The target is a beta-lactamase-inhibitor-like, PepSY-like protein from Chitinophagaceae.

Target sequence: MKKLFIAAAMLVSLSSFAGPGVDEELERHFRETFPAANAIKWYDSKEGYEVFFTLNNIQCRIQYDADGTMKTMRRDYTKESLPMFITGAVNKKYPGKKIFGVTELTTPSGLQYHIVLQDEKSWYFVDGTSGGDLSLNHKLHKN

Starting nanobody, numbered sequentially along the chain: QVQLQESGGGLVQPGGSLRLSCAASGTIFMVGTVGWYRQAPGKERELVASILRFGTKVYAESVEGRFTISRDNVKNTLYLQMNSLKPEDTAMYYCRDFFGRSWGQGTQVTVSS

Co-folded model of the target and the binder:
């Protein structure tokens, strides 16, 4: 009686989870730039590399191009990390509304904010410029 | 540069269910606010559901209790489970992160008897 067991190769699933292609020079540059970063996870993308990390309790994502140049940076935080100038603009335009969360996007064209505000009745999704110009994108009524 | 592709729409009877999927290039859905939007003919595009900071899920009042948004970070995919569909849910549905500037083709949902 003969049973043939074929061992399945597991290599196909590794390419989607691993970030093994990050250049040692890019990783060294990253760590020099952000020495306090933790929870670091690298991914390949078709345009370069992405890195997810935490810095001072702020969730961050950087997209690098293939040459290792930073293309975008996202930072996701609460009101305590929002610049006082922007917080002041929010308080002036949306009095009585609480800052729930902020996502900051940096690109070559500049800095933008997405600010989620709330009160007892609603959620407010606010766009912000670096100059403190605010506009309401969407509003959702709470139950 | 981020490409988003919606799928899972179709024709369904009132009371039926559909599950929409949004595949994204890269890992954009891992940081920041993401959501599903819809636009019926002749109407403004509206936010339907969103995942906020800490995984908080929020819904338009018209769909709350019937729709469920979810995210699979391993597959980099955003989902919208739509139950108890009504004719007023008929629309083109789109996914997007909050910073996106352009809309994809979307996926059509049609609810009719």
């Amino acid at each position: 009686m003969k049973k043939l067991f074929i061992a399945a190769a597991m290599l196909v699933s590794l390419s989607s989870f691993a970030g093994p292609g990050v250049d040692e020079e890019l990783e060294r540059h990253f760590r020099e730039t952000f020495p306090a970063a933790n929870a670091i996870k690298w991914y390949d993308s078709k345009e370069g590399y992405e890195v997810f990390f935490t810095l001072n309790n702020i969730q961050c994502r950087i997209q690098y191009d293939a040459d290792g140049t930073m293309k975008t940076m996202r930072r996701d935080y609460t009101k305590e990390s929002l610049p006082m100038f922007i917080t002041g603009a929010v308080n002036k335009k949306y009095p009585g509304k609480k800052i729930f969360g902020v996502t900051e996007l940096t690109t070559p064209s500049g800095l933008q904010y997405h600010i989620v505000l709330q009160d007892e009745k609603s959620w407010y999704f606010v766009d912000g410029t670096s100059g403190g110009d605010l506009s309401l994108n969407h509003k959702l009524h709470k139950n | 540069q981020v490409q988003l592709q919606e799928s899972g729409g179709g024709l369904v009877q009132p009371g039926g269910s559909l599950r929409l999927s949004c595949a994204a290039s890269g890992t954009i859905f891992m940081v920041g606010t993401v959501g599903w939007y819809r636009q019926a003919p002749g109407k403004e595009r509206e936010l339907v559901a969103s995942i906020l900071r800490f995984g908080t899920k929020v819904y338009a009042e018209s769909v709350e209790g019937r729709f469920t948004i979810s995210r699979d970070n391993v597959k980099n995919t955003l989902y919208l489970q739509m139950n108890s569909l009504k004719p007023e849910d008929t629309a083109m549905y789109y996914c997007r992160d909050f910073f996106g500037r352009s809309w994809g083709q979307g996926t059509q949902v049609t609810v009719s008897s």

All structures and binding outcomes here are computed predictions, not laboratory measurements.

## Mutant 1: positions 56 and 58

In the binder's CDR2, T56 rests on target F100, and V58 on target W123 and L140. Give me a call on T to N at position 56 with V to G at position 58: keep, cut, or indifferent?

Result: Keep; predicted binding improves, and this becomes the working design. N56 touches target F100 and W123, while G58 makes little contact. The binder shifts, losing some packing but gaining hydrogen bonds to target Y77, W123 and H141. Removing valine may let the backbone approach, though neither change is tested alone.

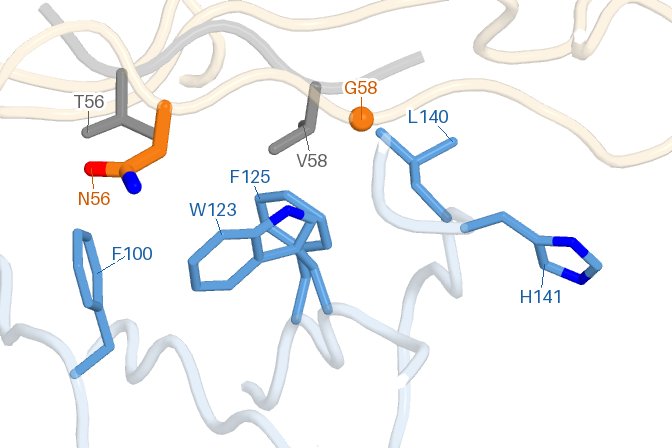
T to N at position 56 and V to G at position 58 (old side chains gray, new orange), with target F100, W123 and L140 in blue. Dashes in these pictures mark polar contacts in a single prediction; some don't hold up in repeat predictions, and the text doesn't count them.

## Mutant 2: positions 31 and 57

Binder V31 contacts target F52, Q59 and R74; binder K57 hydrogen-bonds through its backbone to target W123. Is binding better after V to S at position 31 and K to T at position 57, or not?

Result: Not better; about unchanged in the prediction. S31 only grazes target Q59, suggesting that valine's contacts are dispensable. T57 retains the backbone bond.

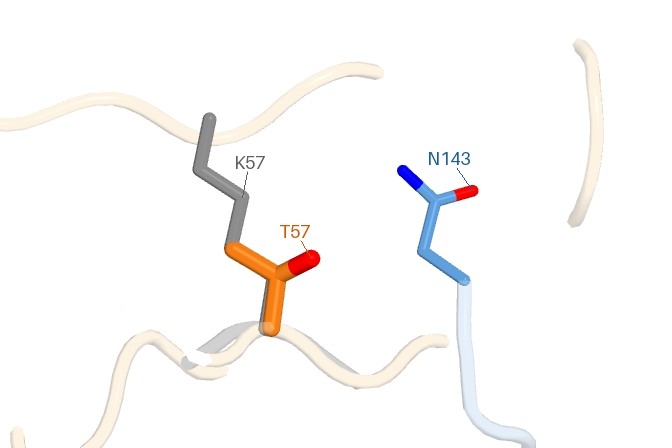
K to T at position 57, with target N143.

## Mutant 3: position 59

Binder Y59 pairs backbones with target H141 and leans on target N143. What happens to binding with Y to S at position 59?

Result: Predicted binding stays level. Serine keeps the pairing and hydrogen-bonds to target N143, so the ring appears unnecessary.

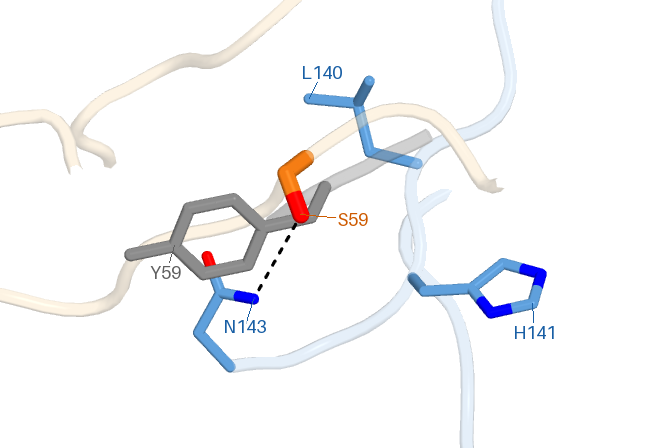
Y to S at position 59, with target H141 and N143.

## Mutant 4: positions 56 and 101

Binder N56 lies against target F100 and W123; R101, in CDR3, brushes target Q63. True or false: N to D at position 56 with R to D at position 101 alters binding very little.

Result: True, as modelled. D56 keeps both partners, plausibly because it resembles asparagine in shape. D101 makes no lasting contact.

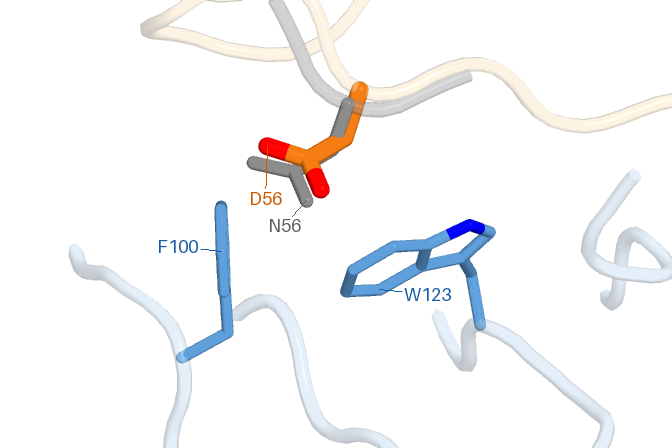
N to D at position 56, with target F100 and W123.

## Mutant 5: positions 50 and 59

Binder S50 skims target F125 and L140, while Y59 meets target H141 and N143. Suppose we change S to R at position 50 and Y to K at position 59. Would this be a poorer binder?

Result: No, it is predicted to be about as good. R50 reaches target F125, and K59 preserves tyrosine's contacts. Gains at binder M30 may offset losses at binder V31 and L52.

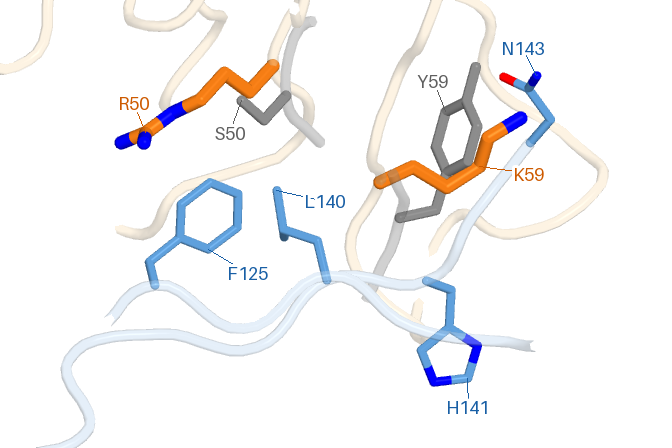
S to R at position 50 and Y to K at position 59, with target F125, H141 and N143.

## Mutant 6: position 33

In CDR1, T33 sits against target F125. What is the impact of T to D at position 33 on binding strength?

Result: Predicted strength increases, and D33 joins the working design. It only lightly touches target R74, H114 and V116, but its negative charge may complement that arginine. Contacts also come and go elsewhere, with binder R53 gaining a hydrogen bond to target T103.

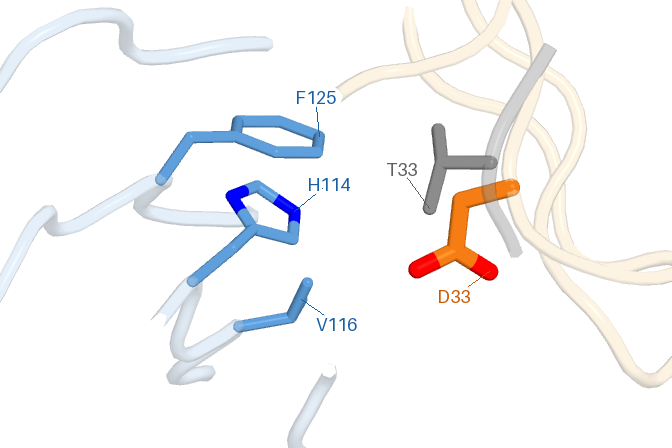
T to D at position 33, with target H114, V116 and F125.

## Mutant 7: position 50

Binder S50 scarcely reaches target F125 and L140. Your call on S to T at position 50: keep, cut, or indifferent?

Result: Indifferent; computed binding is flat, so serine stays. Threonine settles against target L140, but one extra methyl group apparently adds little.

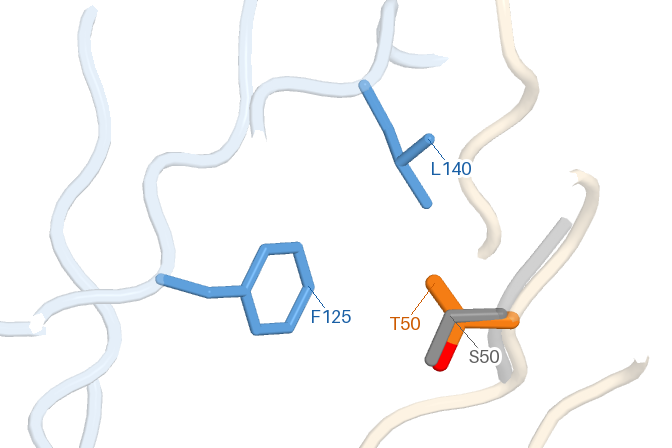
S to T at position 50, with target F125 and L140.

## Mutant 8: positions 59 and 97

Binder Y59 contacts target H141 and N143; D97, in CDR3, forms a salt bridge with target R74. Is binding better after Y to N at position 59 and D to H at position 97, or not?

Result: Not better; it is predicted to be worse. N59 keeps both partners, whereas H97 has no stable contact. Since position 59 tolerates other residues, the lost salt bridge is the likelier cause.

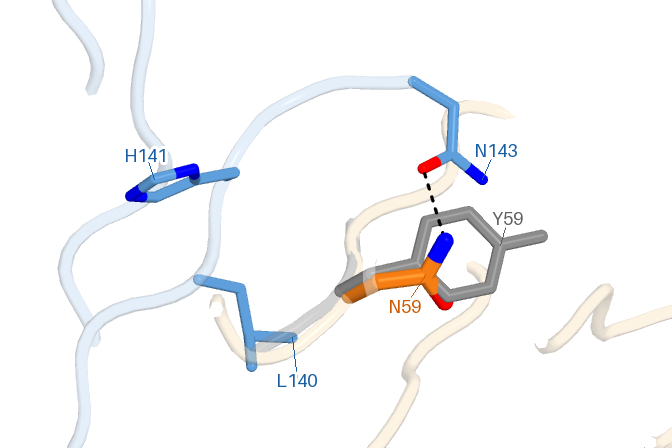
Y to N at position 59, with target H141 and N143.

## Mutant 9: positions 57 and 99

Binder K57 bonds to target W123 and N143; F99, in CDR3, covers target T103, L105, Q112, Y113 and H114. What happens with K to T at position 57 and F to Y at position 99?

Result: Binding is expected to stay level. T57 retains both partners. Y99 keeps target T103 and H114 and exchanges the rest for R74, apparently an even trade.

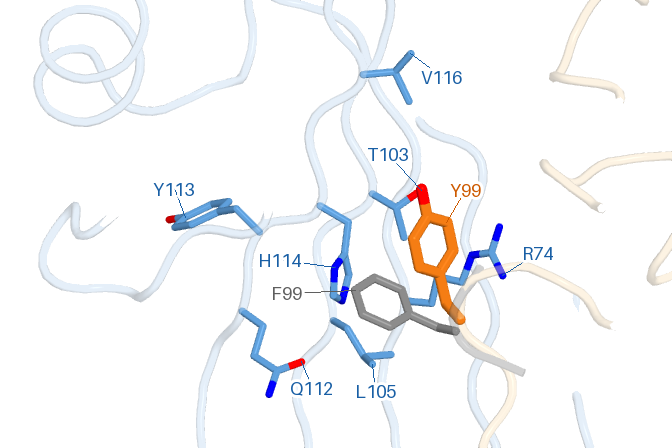
F to Y at position 99, with target R74, T103 and H114.

## Mutant 10: positions 31 and 57

The binder's backbone now bonds to target R61 at V31, and to target W123 and N143 at K57. True or false: V to P at position 31 with K to Q at position 57 makes little difference.

Result: True, by prediction. P31 trades its hydrogen bond for packing against target Q59. Q57 keeps both backbone bonds, which presumably need no particular side chain.

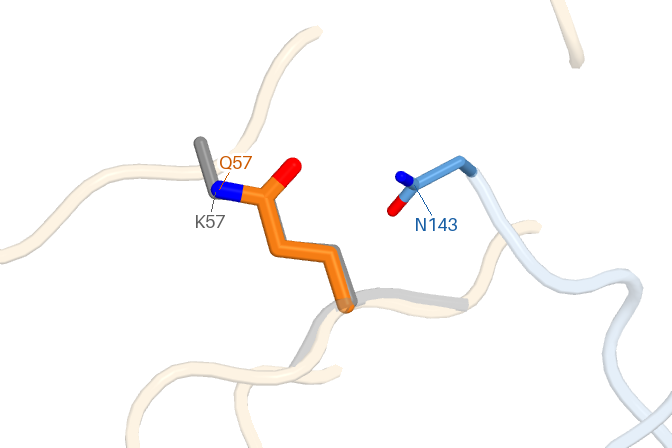
K to Q at position 57, with target N143.

## Mutant 11: position 57

Besides making those backbone bonds, binder K57 rests against target N143. Suppose K to T at position 57 comes alone. Would binding be poorer?

Result: No, modelled binding is about the same. Both bonds survive, again suggesting that the backbone does the work.

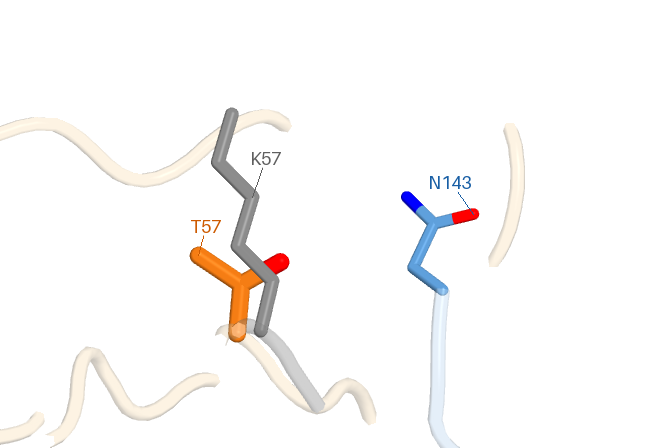
K to T at position 57, with target N143.

## Mutant 12: positions 53 and 59

In CDR2, R53 hydrogen-bonds to target Y77 and T103 and lies over G101; binder Y59 meets target H141 and N143. How do R to Y at position 53 and Y to V at position 59 affect binding strength?

Result: Predicted strength decreases. V59 preserves its contacts, but Y53 merely brushes target Q59. A rigid ring probably cannot reproduce arginine's reach and multiple hydrogen bonds.

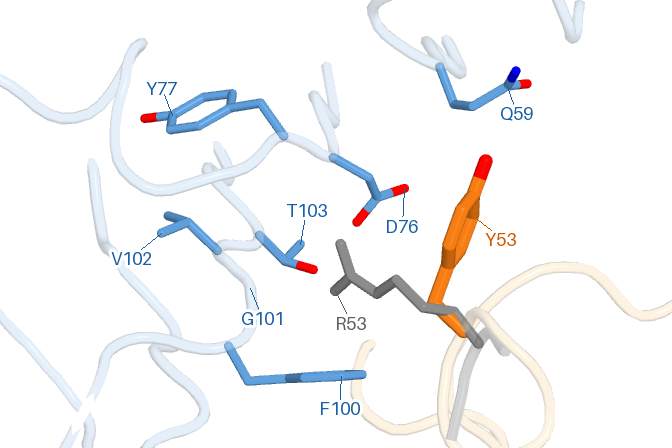
R to Y at position 53, with target Q59, Y77, G101 and T103.

## Mutant 13: positions 98 and 99

Binder F98 touches target H114, and F99 covers the target patch around T103 and H114. Make a call on F to L at position 98 with F to Y at position 99: keep, cut, or indifferent?

Result: Keep; predicted binding improves, and both enter the working design. L98 packs against target F125, and Y99 against target R74, T103 and H114. Y99 brings no gain in mutant 9, so leucine's hydrophobic fit may matter, alone or in combination.

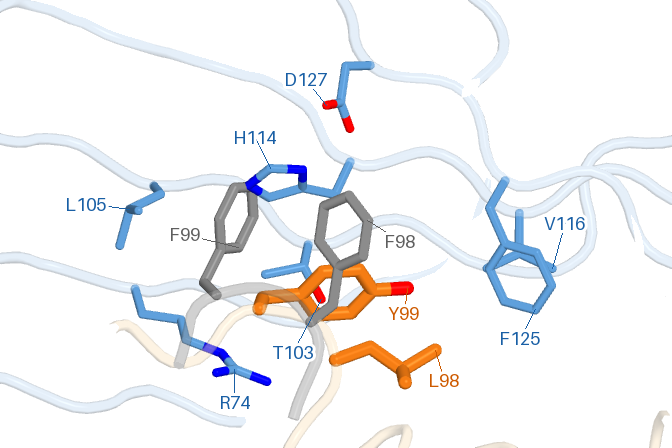
F to L at position 98 and F to Y at position 99, with target R74, H114 and F125.

## Mutant 14: positions 28 and 50

In CDR1, I28 leans on target Y43, while binder S50 grazes target L140. Is binding better after I to E at position 28 and S to R at position 50, or not?

Result: No, the prediction is worse. E28 gains a salt bridge to target K41 and a hydrogen bond to Y43, and binder R50 meets target F125. Yet binder R53 loses its bonds to target Y77, V102 and T103, which may outweigh those gains.

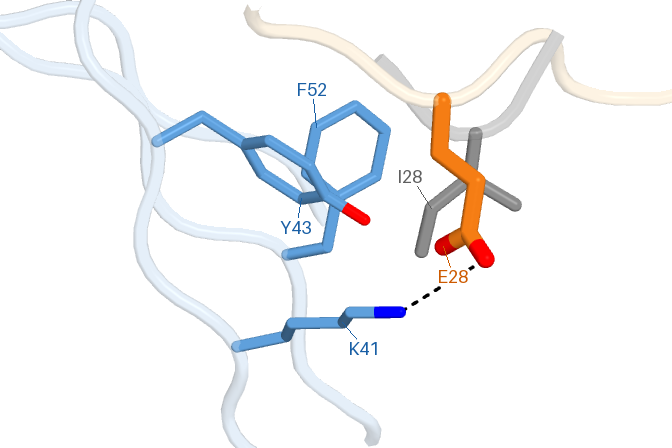
I to E at position 28, with target K41, Y43 and F52.

## Mutant 15: positions 32 and 59

Binder G32 skims target R61, and Y59 contacts target H141 and N143. What happens with G to Q at position 32 and Y to M at position 59?

Result: Computed binding holds level. Q32 hardly reaches target R74, and M59 keeps the backbone pairing with target H141, so probably little of importance changes.

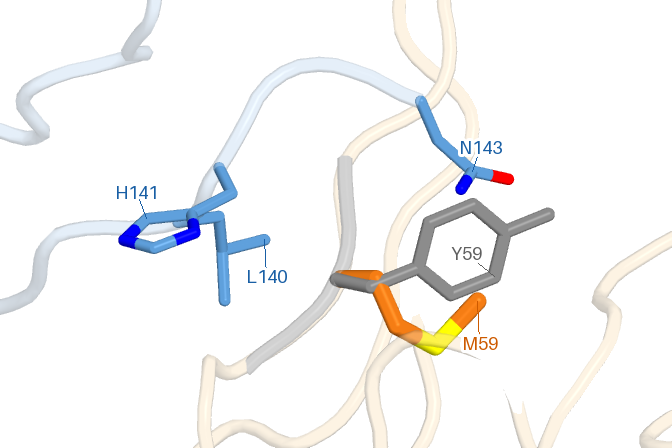
Y to M at position 59, with target H141 and N143.

## Mutant 16: positions 26 and 98

Binder G26 brushes target Y43, and L98 rests on target F125. What is the impact of G to D at position 26 with L to Y at position 98?

Result: Predicted strength is essentially unaffected. D26 hydrogen-bonds to target Y43; Y98 keeps target F125 and bonds to N137 and H138. These new bonds may only repay the cost of displacing water.

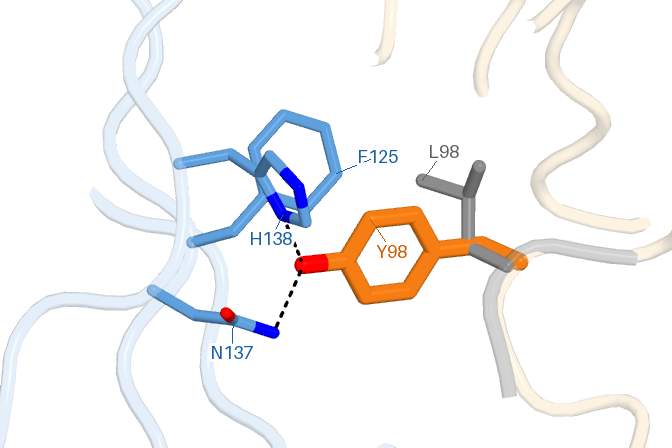
L to Y at position 98, with target F125, N137 and H138.

## What this target wants

The best design is mutant 13, carrying D33, N56, G58, L98 and Y99. It is predicted to bind far better than the start.

Final sequence: QVQLQESGGGLVQPGGSLRLSCAASGTIFMVGDVGWYRQAPGKERELVASILRFGNKGYAESVEGRFTISRDNVKNTLYLQMNSLKPEDTAMYYCRDLYGRSWGQGTQVTVSS

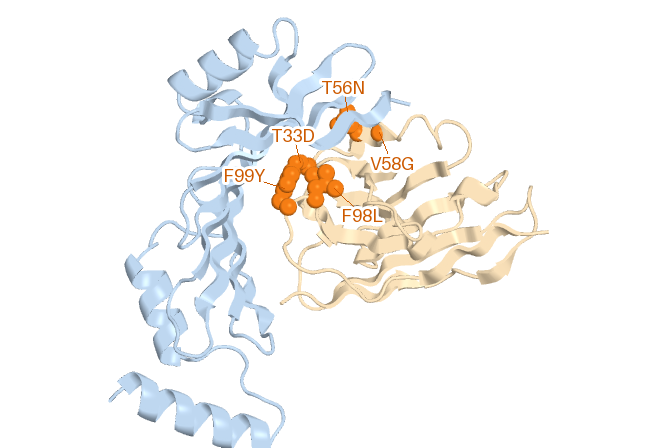
The final complex, with the target pale blue, the binder pale orange and changed side chains as orange spheres.

The predictions favor arginine at binder position 53, hydrogen-bonding to target Y77, V102 and T103. They also favor aspartates at binder positions 33 and 97 near target R74, with D97 bridging to target R61 as well.

Around target F100 and W123, the favored binder pairs N56 with G58, although aspartate also serves at 56. Against target F125, T103 and H114, it pairs leucine or tyrosine at 98 with Y99. Binder positions 57 and 59 contribute backbone bonds and accept varied side chains.

The predictions argue against changes that disturb the binder's R53 hydrogen bonds or D97 salt bridges, even when attractive new contacts appear elsewhere.